# Tuning a minibinder against an ABC transporter ATPase

The starting design is a helical minibinder of 76 residues: MLEELFENVEKKVKEIGDDFSEVKEALDKLKDYLDDNRYSPEIFKQAVGLTETVPYLLYDPKYFLEKLEELKNRAQ

Its target is the ATPase component of an ABC-type multidrug transport system from Slackia heliotrinireducens, or possibly one domain of it: MSETADDALFAGSMPATAGIREPFATADRLTLRTREGCPYADMTFEIPSGQVTAIRGRSGSGKTALLLTLAGRMSFTDGTLTVLGRTMPKQRRVVARNIGMGLFKGVNDLPANATLASATSAEFSLRAKGASSEKVRDYLREWGLSEVAFAYVRDLSADQLAMFGIALACVGDPQAIVVDNIEYGLMEAHRRRIMNCLSDIAHDRGITVVVGCVSRELSDQADHVIVMG

Structure prediction before any mutation:
Amino acid sequence: MSETADDALFAGSMPATAGIREPFATADRLTLRTREGCPYADMTFEIPSGQVTAIRGRSGSGKTALLLTLAGRMSFTDGTLTVLGRTMPKQRRVVARNIGMGLFKGVNDLPANATLASATSAEFSLRAKGASSEKVRDYLREWGLSEVAFAYVRDLSADQLAMFGIALACVGDPQAIVVDNIEYGLMEAHRRRIMNCLSDIAHDRGITVVVGCVSRELSDQADHVIVMG
Amino acid sequence: MLEELFENVEKKVKEIGDDFSEVKEALDKLKDYLDDNRYSPEIFKQAVGLTETVPYLLYDPKYFLEKLEELKNRAQ
């Protein structure tokens, strides 16, 4: 397993960061077995840092569970997993603090009366040092959402909701974000636009992006692909 | 034991002022229990969702308590 060149703490190597990037995650036979199901089994993969990785699989194939495991929010039962250089699951809380999470339908749905401004303010309170109303508005402007800042999240178009979920995931300048369900309700042009945004986040800001998807068309736009199922 | 974990989360939510840390800690203990007992993936997802929605307690505590009750019912 051990790659000798990728650890910035590895003594005696040439400057590892100058020529070799440590992967975001390394999994060997990663399995989650529960009382009533096994969302994924025997998953062996490596996810590069600072790139967009797509996890492609059918609905119900365990993509959401795997994304949550990678984000430090859900455990696993067998195999080994390293994320952000941390041994999982023991260091999962450190990992979770450094990985942003988009809007996962049926998991972290926002309250019915949440506005973009109120949800953004709440996210800053949790994942940063809070934010003034001006900072919240400036943040939404950065994401092209200032004109709907006081709209209810439930009234957003599918493309606005997808962009807003990514914006929330990026609060607090995380080292990585996990994103799912971006295909729901989106036409192809909107999906391409969202994937370009994710690519910009990864390549311009150095943030690792892991996105769940169903279609090969979407995964073909990612830098790296992991297939489930 | 499981019932006590749910009751502690509910208590901290009802006591909330401007400090989310006690609710988050109570939720973490609940999640650890669910994980240790290998509850189904759907129950894990609900517990994760509760953790990720803690910031909204200032705006809609009723929503949070409804989700907590839903999880409690499914875990039993």
């Amino acid at each position: 397993m051990s790659e000798t060149a990728d650890d910035a703490l590895f003594a005696g190597s040439m400057p590892a960061t100058a020529g070799i990037r440590e992967p975001f995650a390394t999994a060997d036979r990663l399995t989650l077995r529960t009382r009533e199901g096994c969302p994924y089994a025997d998953m062996t993969f490596e996810i590069p840092s600072g790139q967009v990785t797509a996890i492609r699989g059918r609905s119900g194939s365990g993509k959401t569970a795997l994304l949550l495991t990678l984000a430090g929010r859900m455990s696993f039962t067998d195999g080994t997993l390293t994320v952000l250089g941390r041994t999982m699951p023991k260091q999962r809380r450190v990992v979770a603090r450094n990985i942003g999470m988009g809007l996962f339908k049926g998991v972290n749905d926002l309250p019915a009366n949440a506005t973009l401004a109120s949800a953004t303010s709440a996210e800053f309170s949790l994942r940063a040092k809070g934010a003034s109303s001006e900072k919240v508005r400036d943040y939404l402007r950065e994401w092209g959402l200032s004109e709907v800042a006081f709209a209810y999240v439930r009234d957003l178009s599918a493309d606005q909701l997808a962009m807003f979920g990514i914006a929330l995931a990026c609060v607090g300048d995380p080292q990585a974000i996990v994103v799912d369900n971006i295909e729901y309700g989106l036409m192809e042009a909107h999906r391409r636009r969202i994937m370009n945004c994710l690519s910009d986040i990864a390549h311009d800001r150095g943030i690792t992006v892991v996105v769940g998807c169903v279609s090969r068309e979407l995964s073909d736009q990612a830098d790296h692909v992991i297939v489930m199922g | 034991m499981l019932e006590e974990l749910f009751e502690n989360v509910e208590k901290k939510v009802k006591e909330i002022g401007d400090d989310f840390s006690e609710v988050k800690e109570a939720l973490d203990k609940l999640k650890d229990y669910l994980d240790d007992n290998r509850y189904s993936p759907e129950i894990f997802k609900q517990a994760v969702g509760l953790t990720e929605t803690v910031p909204y307690l200032l705006y809609d505590p009723k929503y949070f308590l409804e989700k907590l009750e839903e999880l409690k019912n499914r875990a039993q």

All structures and binding outcomes here come from computation, not measurement.

The binder lies against the target with two helices and the loop between them. On helix 2, Asp28 and Asp32 face a basic patch formed by target Arg92 and Arg93. The loop runs alongside target Arg35 and Glu36. Helix 3 stretches from Pro41, against target Thr34 and Pro39, through Glu52, paired with target Arg73, to Pro55, Tyr56 and Tyr59, which meet the target helix bearing Ala122.

Each round mutates the working design, meaning the best one so far, and is judged against it. Mutation names always refer to the binder.

## Round 1: D32W

Binder Asp32 forms salt bridges with target Arg92 and Arg93. Replacing it with tryptophan is expected to make little difference, and the starting design stays.

The indole rests against target Arg92, while both bridges disappear, as does the one from binder Asp28 to target Arg93. Aromatic contact with arginine may compensate, or these bridges may be worth little.

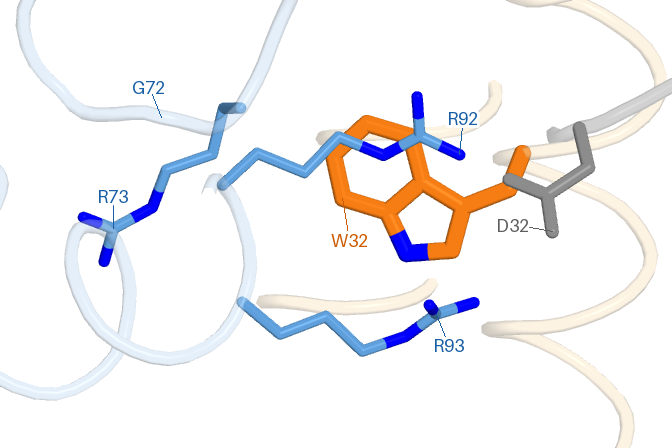
D32W near target Arg92 and Arg93, with the old side chain gray, the new one orange and target residues blue. Only one of the repeated predictions is pictured each time, with dashes for its possible hydrogen bonds; the text follows the consensus of the predictions, so the two can differ.

## Round 2: R38F+Y63A

Binder Arg38, in the loop, touches target Thr77 and shares a backbone hydrogen bond with target Arg35. Binder Tyr63, on helix 4, has no lasting target contact. Predicted binding is about the same with both replaced, so neither mutation is kept.

Phe38 preserves both interactions, as makes sense for a largely main-chain attachment, and Ala63 stays clear of the target. Contacts gained and lost elsewhere may roughly cancel.

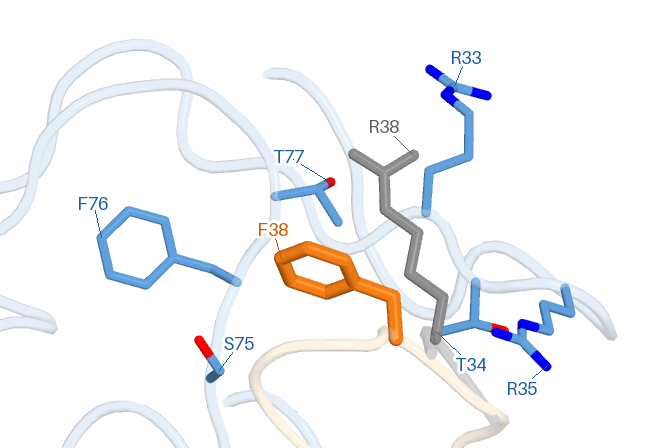
R38F beside target Thr34, Arg35 and Thr77.

## Round 3: P41R

Binder Pro41 begins helix 3, nestled against target Thr34 and Pro39. Arginine here is expected to hurt, and proline stays.

The variant cannot be placed reliably on the target, so its contacts are unknown. Plausibly, a long charged chain fits poorly where a compact ring sat.

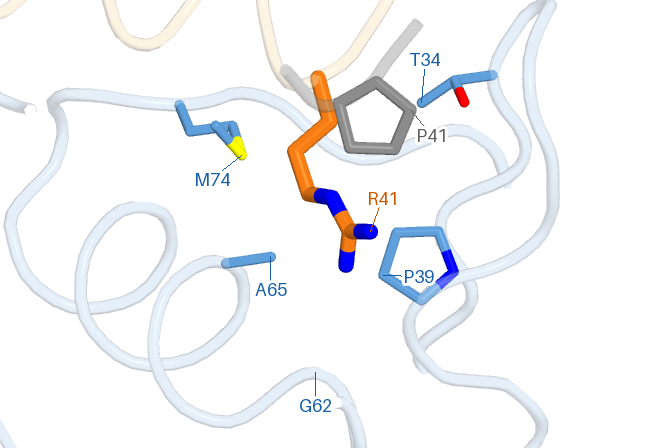
P41R among target Thr34, Pro39, Ala65 and Met74.

## Round 4: E52M+Y63L

Binder Glu52 forms a salt bridge with target Arg73 and lies against target Met101, whereas binder Tyr63 has no steady partner. The prediction is that this pair hurts, and it is dropped.

No dependable binding arrangement emerges. Methionine cannot make the salt bridge, which offers one explanation, but its effect cannot be separated from the leucine's.

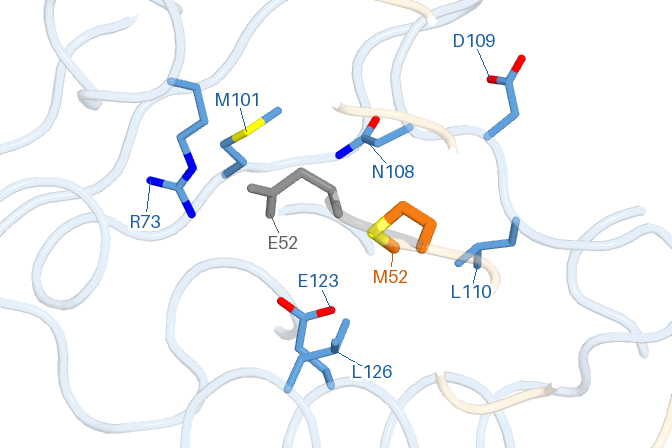
E52M with target Arg73, Met101 and Glu123.

## Round 5: Y63W

Binder Tyr63, still without a steady contact, now changes alone to tryptophan. This is expected to help greatly, and Y63W enters the working design.

Trp63 reaches target Leu110 and Pro111, a nonpolar stretch of loop already touched by binder Tyr56. The larger ring probably spans a gap that tyrosine could not, burying more hydrophobic surface. Binder Pro55 also gains contact with target Ser125, and binder Glu52 now sits near the like charge of target Glu123.

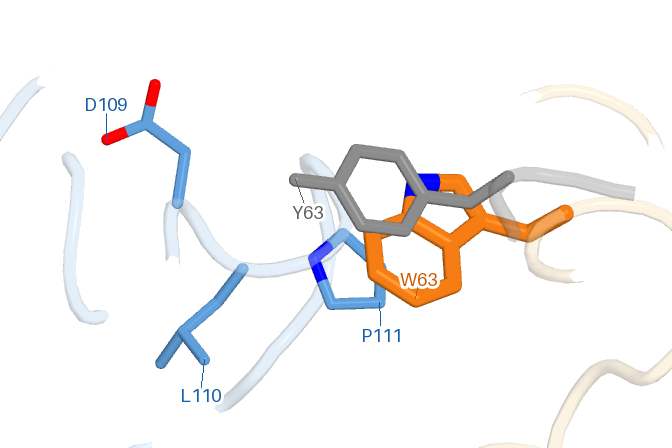
Y63W beside target Asp109, Leu110 and Pro111.

## Round 6: E52Q

Binder Glu52 touches target Met101 and has both Arg73 and Glu123 of the target nearby. Glutamine, similar in shape but uncharged, is expected to hurt and is not adopted.

Gln52 keeps the Met101 contact, but a hydrogen bond replaces the salt bridge to Arg73. Binder Asp28 also loses target Arg93. In this design, attraction to Arg73 seems to outweigh repulsion from Glu123.

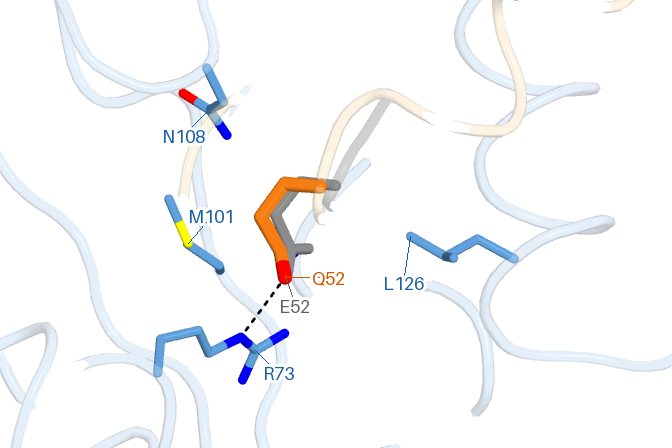
E52Q with target Arg73, Met101, Asn108 and Leu126.

## Round 7: D28F+D35H

On binder helix 2, Asp28 pairs with target Arg93 and Asp35 hydrogen-bonds to target Ser75. Together the mutations are expected to help, and both are carried forward.

Phe28 lies against Arg93, while His35 touches target Ser75 and Phe76 and bonds to the latter's backbone. Binder Glu25 takes up a salt bridge with Arg93 as binder Asp32 loses its own, and binder Lys31 bonds to the backbone of target Arg73. The rings may add contact area while neighbors maintain polar pairing, though neither mutation can be credited alone.

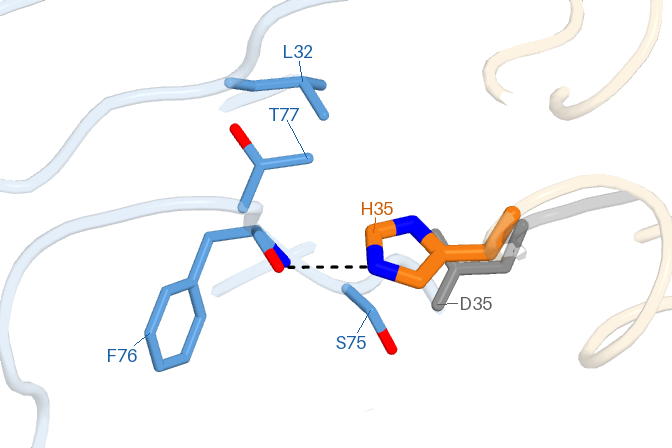
D35H beside target Ser75, Phe76 and Thr77.

## Round 8: S40N+D60R

Both positions lie in binder loops: Ser40 rests on target Glu36, and Asp60 only grazes target Asn113. The combination is expected to hurt and is set aside.

Asn40 adds a hydrogen bond to Glu36, and Arg60 bonds to Asn113 and touches target Pro111. Binder Tyr59, however, loses a hydrogen bond to target Ser121. The new bonds may not repay the cost of stripping water from polar groups and immobilizing flexible side chains.

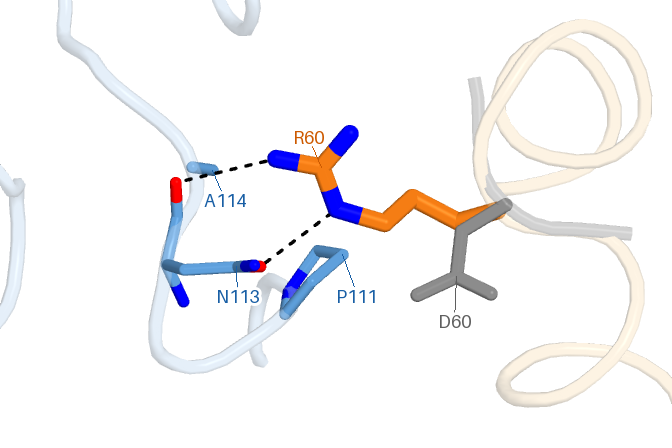
D60R near target Pro111, Asn113 and Ala114.

## Round 9: K24R+K31I

On binder helix 2, Lys24 brushes target Leu126, and Lys31 donates a hydrogen bond to the backbone of target Arg73. Changing both is expected to hurt, so the lysines remain.

Arg24 contacts Leu126 and bonds to its backbone, but Ile31 only skims target Arg73 and Arg92, and binder Arg38 leaves target Thr77. Isoleucine's inability to replace the lysine's hydrogen bond may be part of the cost.

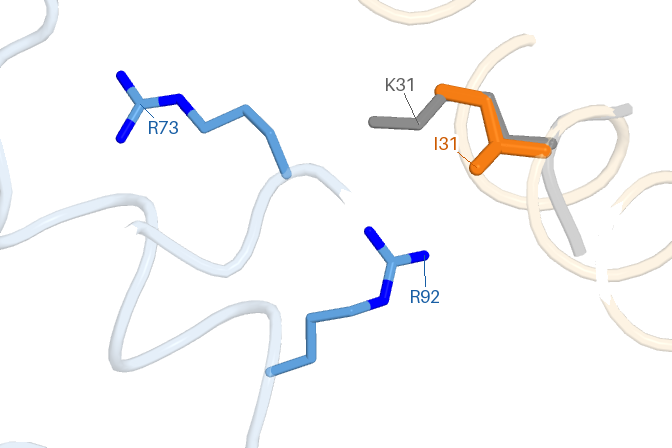
K31I with target Arg73 and Arg92.

## Round 10: D32E+N37K

Binder Asp32 pairs with target Arg92, and binder Asn37, at the end of helix 2, has a backbone hydrogen bond to target Arg35. No real change in binding is expected, and the working design stands.

Both interactions survive, probably because glutamate keeps the charge and the backbone bond needs no particular side chain. Binder Lys31 loses its bond to target Arg73, suggesting that this loss alone does not explain round 9.

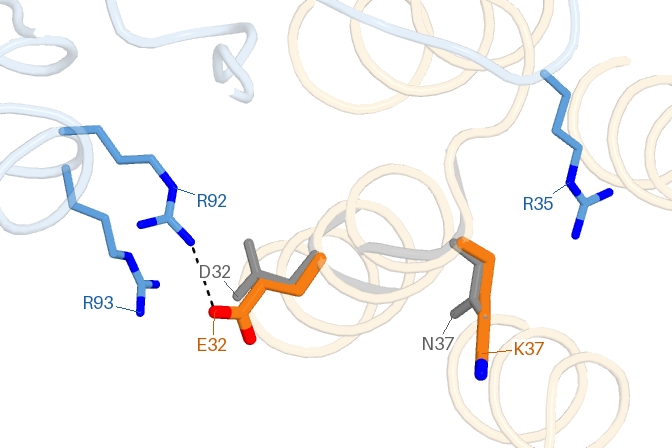
D32E+N37K with target Arg35, Arg92 and Arg93.

## Round 11: G49I+E52Q

Binder Gly49, on helix 3, lies just within reach of target Val107 and Asn108, while binder Glu52 pairs with target Arg73. These mutations are expected to hurt badly and are discarded.

The variant has no trustworthy modelled position. E52Q alone was less damaging in an earlier design, so the branched isoleucine may add a clash where glycine lets the helix approach closely.

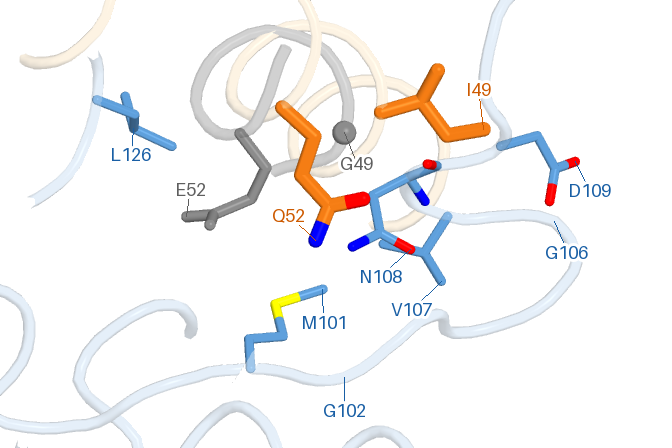
G49I+E52Q laid onto the earlier design's pose, near target Met101, Val107 and Asn108.

## Round 12: H35Q+E52Q

Binder His35 contacts target Ser75 and Phe76, and binder Glu52 holds its salt bridge to target Arg73. With glutamine at both, binding is expected to stay about level, and neither is kept.

Gln35 touches target Met74 and Ser75 and bonds to the Ser75 backbone. Gln52 again hydrogen-bonds to Arg73. Either Gln35 offsets the penalty seen in round 6, or the charge at binder position 52 matters less since helix 2 changed.

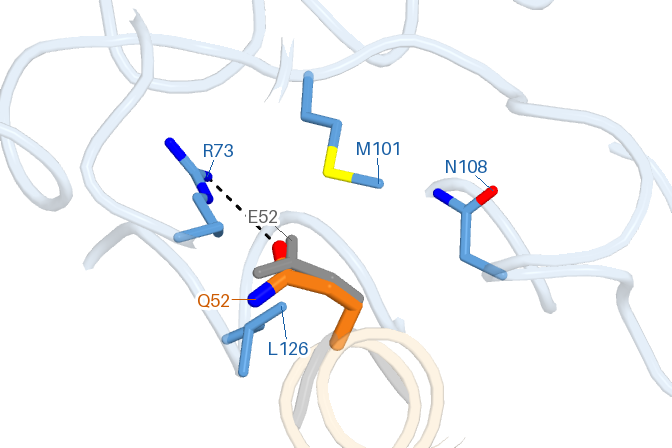
E52Q beside target Arg73, Met101 and Asn108.

## Round 13: N37S+F44T

Binder Asn37 makes its backbone bond to target Arg35, and binder Phe44, on helix 3, leans on target Met74. The pair is expected to help and joins the working design.

Ser37 keeps the backbone bond, while Thr44 hardly reaches Met74. The contacts do not explain the gain, and either mutation could be responsible.

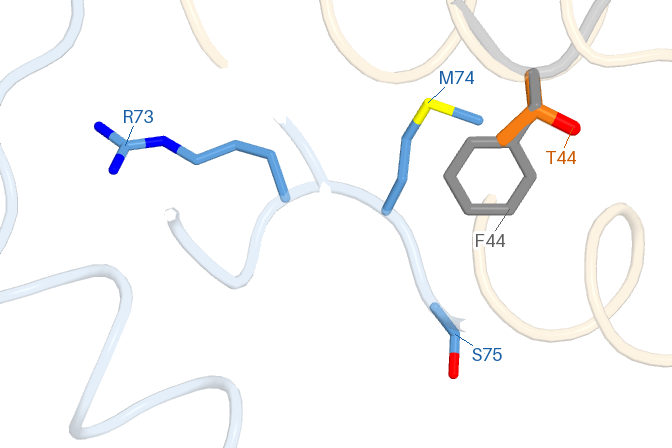
F44T near target Arg73, Met74 and Ser75.

## Round 14: Y56M

Binder Tyr56 sits among target Leu110, Pro111 and Ala122. Methionine is expected neither to help nor to hurt, so tyrosine stays.

Met56 retains only Pro111, while binder Tyr59 gains contact with target Ser118. A flexible nonpolar chain may suffice because binder Trp63 also covers this patch.

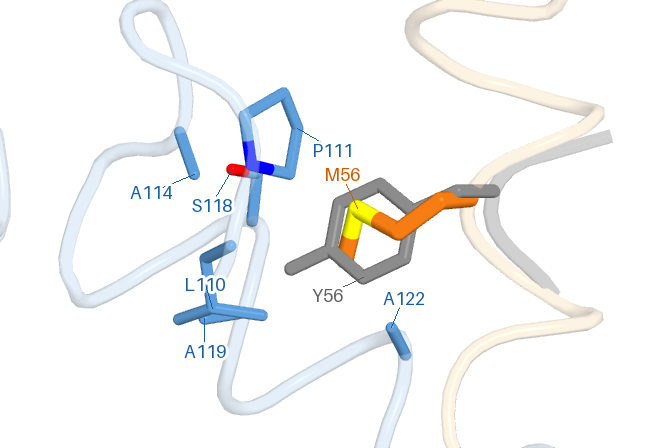
Y56M among target Leu110, Pro111, Ser118 and Ala122.

## Round 15: P41E+V48T

On binder helix 3, Pro41 meets target Thr34 and Pro39, and Val48 meets target Arg73 and Val107. The substitutions are expected to hurt severely, and both are left behind.

Glu41 trades Thr34 for target Ala65. Thr48 keeps valine's partners and adds a bond to the Arg73 backbone. Both mutations put polar groups into largely nonpolar contacts, where shedding water probably costs more than the new bond returns.

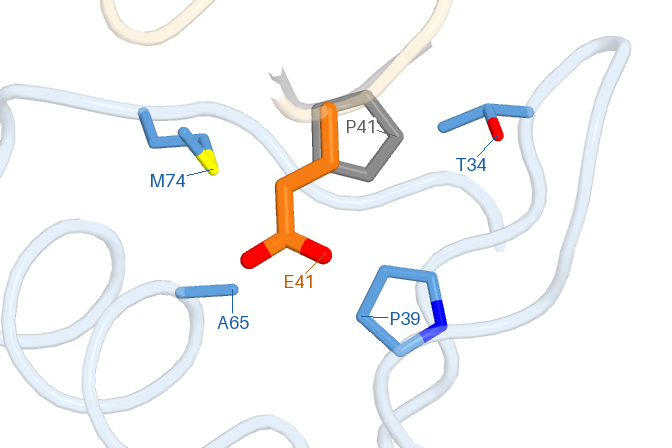
P41E with target Thr34, Pro39, Ala65 and Met74.

## Round 16: E25M+K45V

Binder Glu25, on helix 2, forms a salt bridge with target Arg93. Binder Lys45, on helix 3, lies along target Thr64, Met74 and Val107. Replacing them is expected to hurt a great deal, and the working design is unchanged.

Met25 has no lasting contact, while Val45 exchanges Thr64 for target Ala65 and Leu68. The binder shifts, and its Phe28, Lys31 and Asp32 all lose their partners. New contacts elsewhere apparently cannot make up for loosening helix 2, though which mutation drives the shift is unclear.

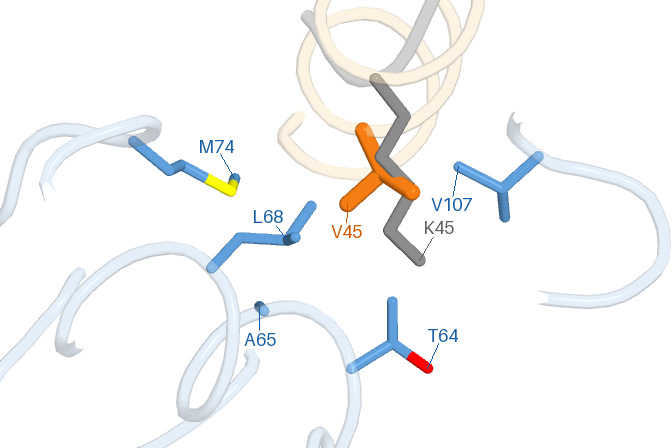
K45V among target Thr64, Ala65, Leu68, Met74 and Val107.

## Round 17: S37K+P55G

Binder Ser37 has the backbone bond to target Arg35, and binder Pro55 fits against target Ala122, Ser125 and Leu126. This variant is expected to hurt binding sharply and is not retained.

Lys37 keeps the bond, but Gly55 makes only glancing contact with Ala122. Since lysine at position 37 was tolerated in round 10, glycine is the likelier cause: it removes the ring's nonpolar surface and loosens the backbone.

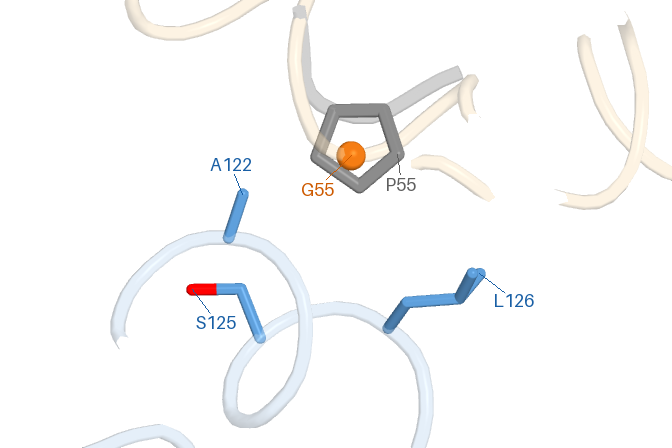
P55G facing target Ala122, Ser125 and Leu126.

## Round 18: F28D+E52R

Binder Phe28 rests on target Arg93, and binder Glu52 contacts target Arg73 and Met101. Restoring aspartate at the first and reversing the charge at the second is expected to hurt greatly, so neither is adopted.

The complex cannot be modelled with confidence. Arg52 would plausibly repel target Arg73 despite the nearby target Glu123, and undoing part of round 7 may add to the damage.

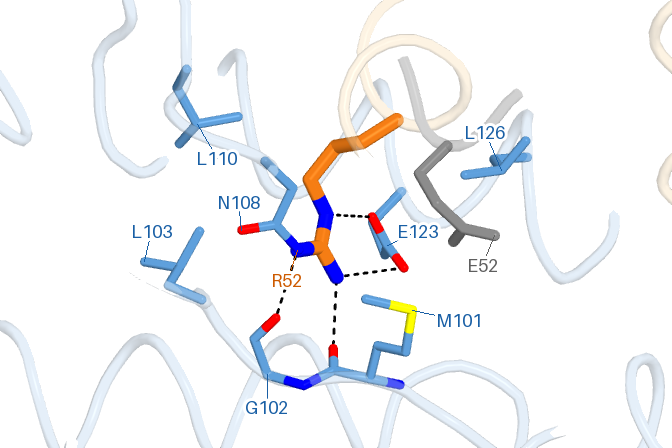
E52R near target Met101, Asn108, Glu123 and Leu126.

## What the predictions favor for this target

The best design carries D28F+D35H+N37S+F44T+Y63W: MLEELFENVEKKVKEIGDDFSEVKEALFKLKDYLHDSRYSPEITKQAVGLTETVPYLLYDPKWFLEKLEELKNRAQ

It is predicted to bind far better than the starting design, and its interface is modelled with confidence.

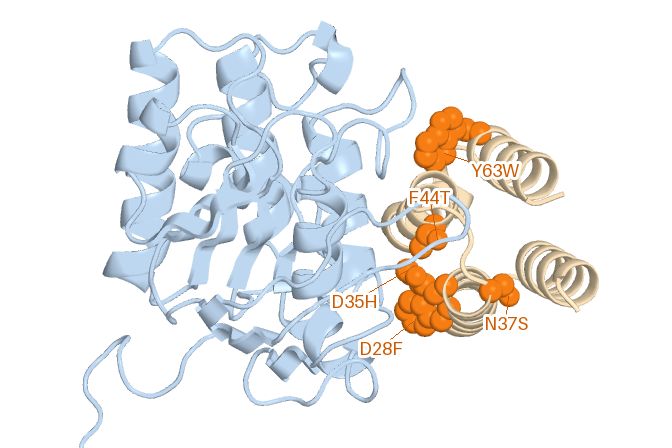
The whole final complex, with the target pale blue, the binder pale orange and side chains that differ from the start as orange spheres.

The predictions most clearly favor a large aromatic residue, tryptophan, at binder position 63, over target Leu110 and Pro111. Beside it, binder position 56 accepts tyrosine or methionine.

Along binder helix 3, they favor keeping compact, nonpolar residues: Pro41 against target Thr34 and Pro39, Val48 and Gly49 by target Val107, and Pro55 against target Ala122 and Leu126. Binder Lys45 is also best retained, and glutamate is the safest choice at 52, opposite target Arg73. Position 44 needs no aromatic ring. Much of this evidence comes from paired mutations, so individual preferences are tentative.

On binder helix 2, the favored arrangement sets Phe28 and the acidic Glu25 and Asp32 against target Arg92 and Arg93, with His35 by target Ser75. Binder position 32 tolerates substitution, as do 37 and 38, which hold target Arg35 through backbone bonds.

The predictions argue against a charged residue at binder position 41 and, less directly, against polarity at 48, bulk at 49, positive charge at 52 and glycine at 55. Extra hydrogen bonds at the edge of the interface are no assurance of better predicted binding.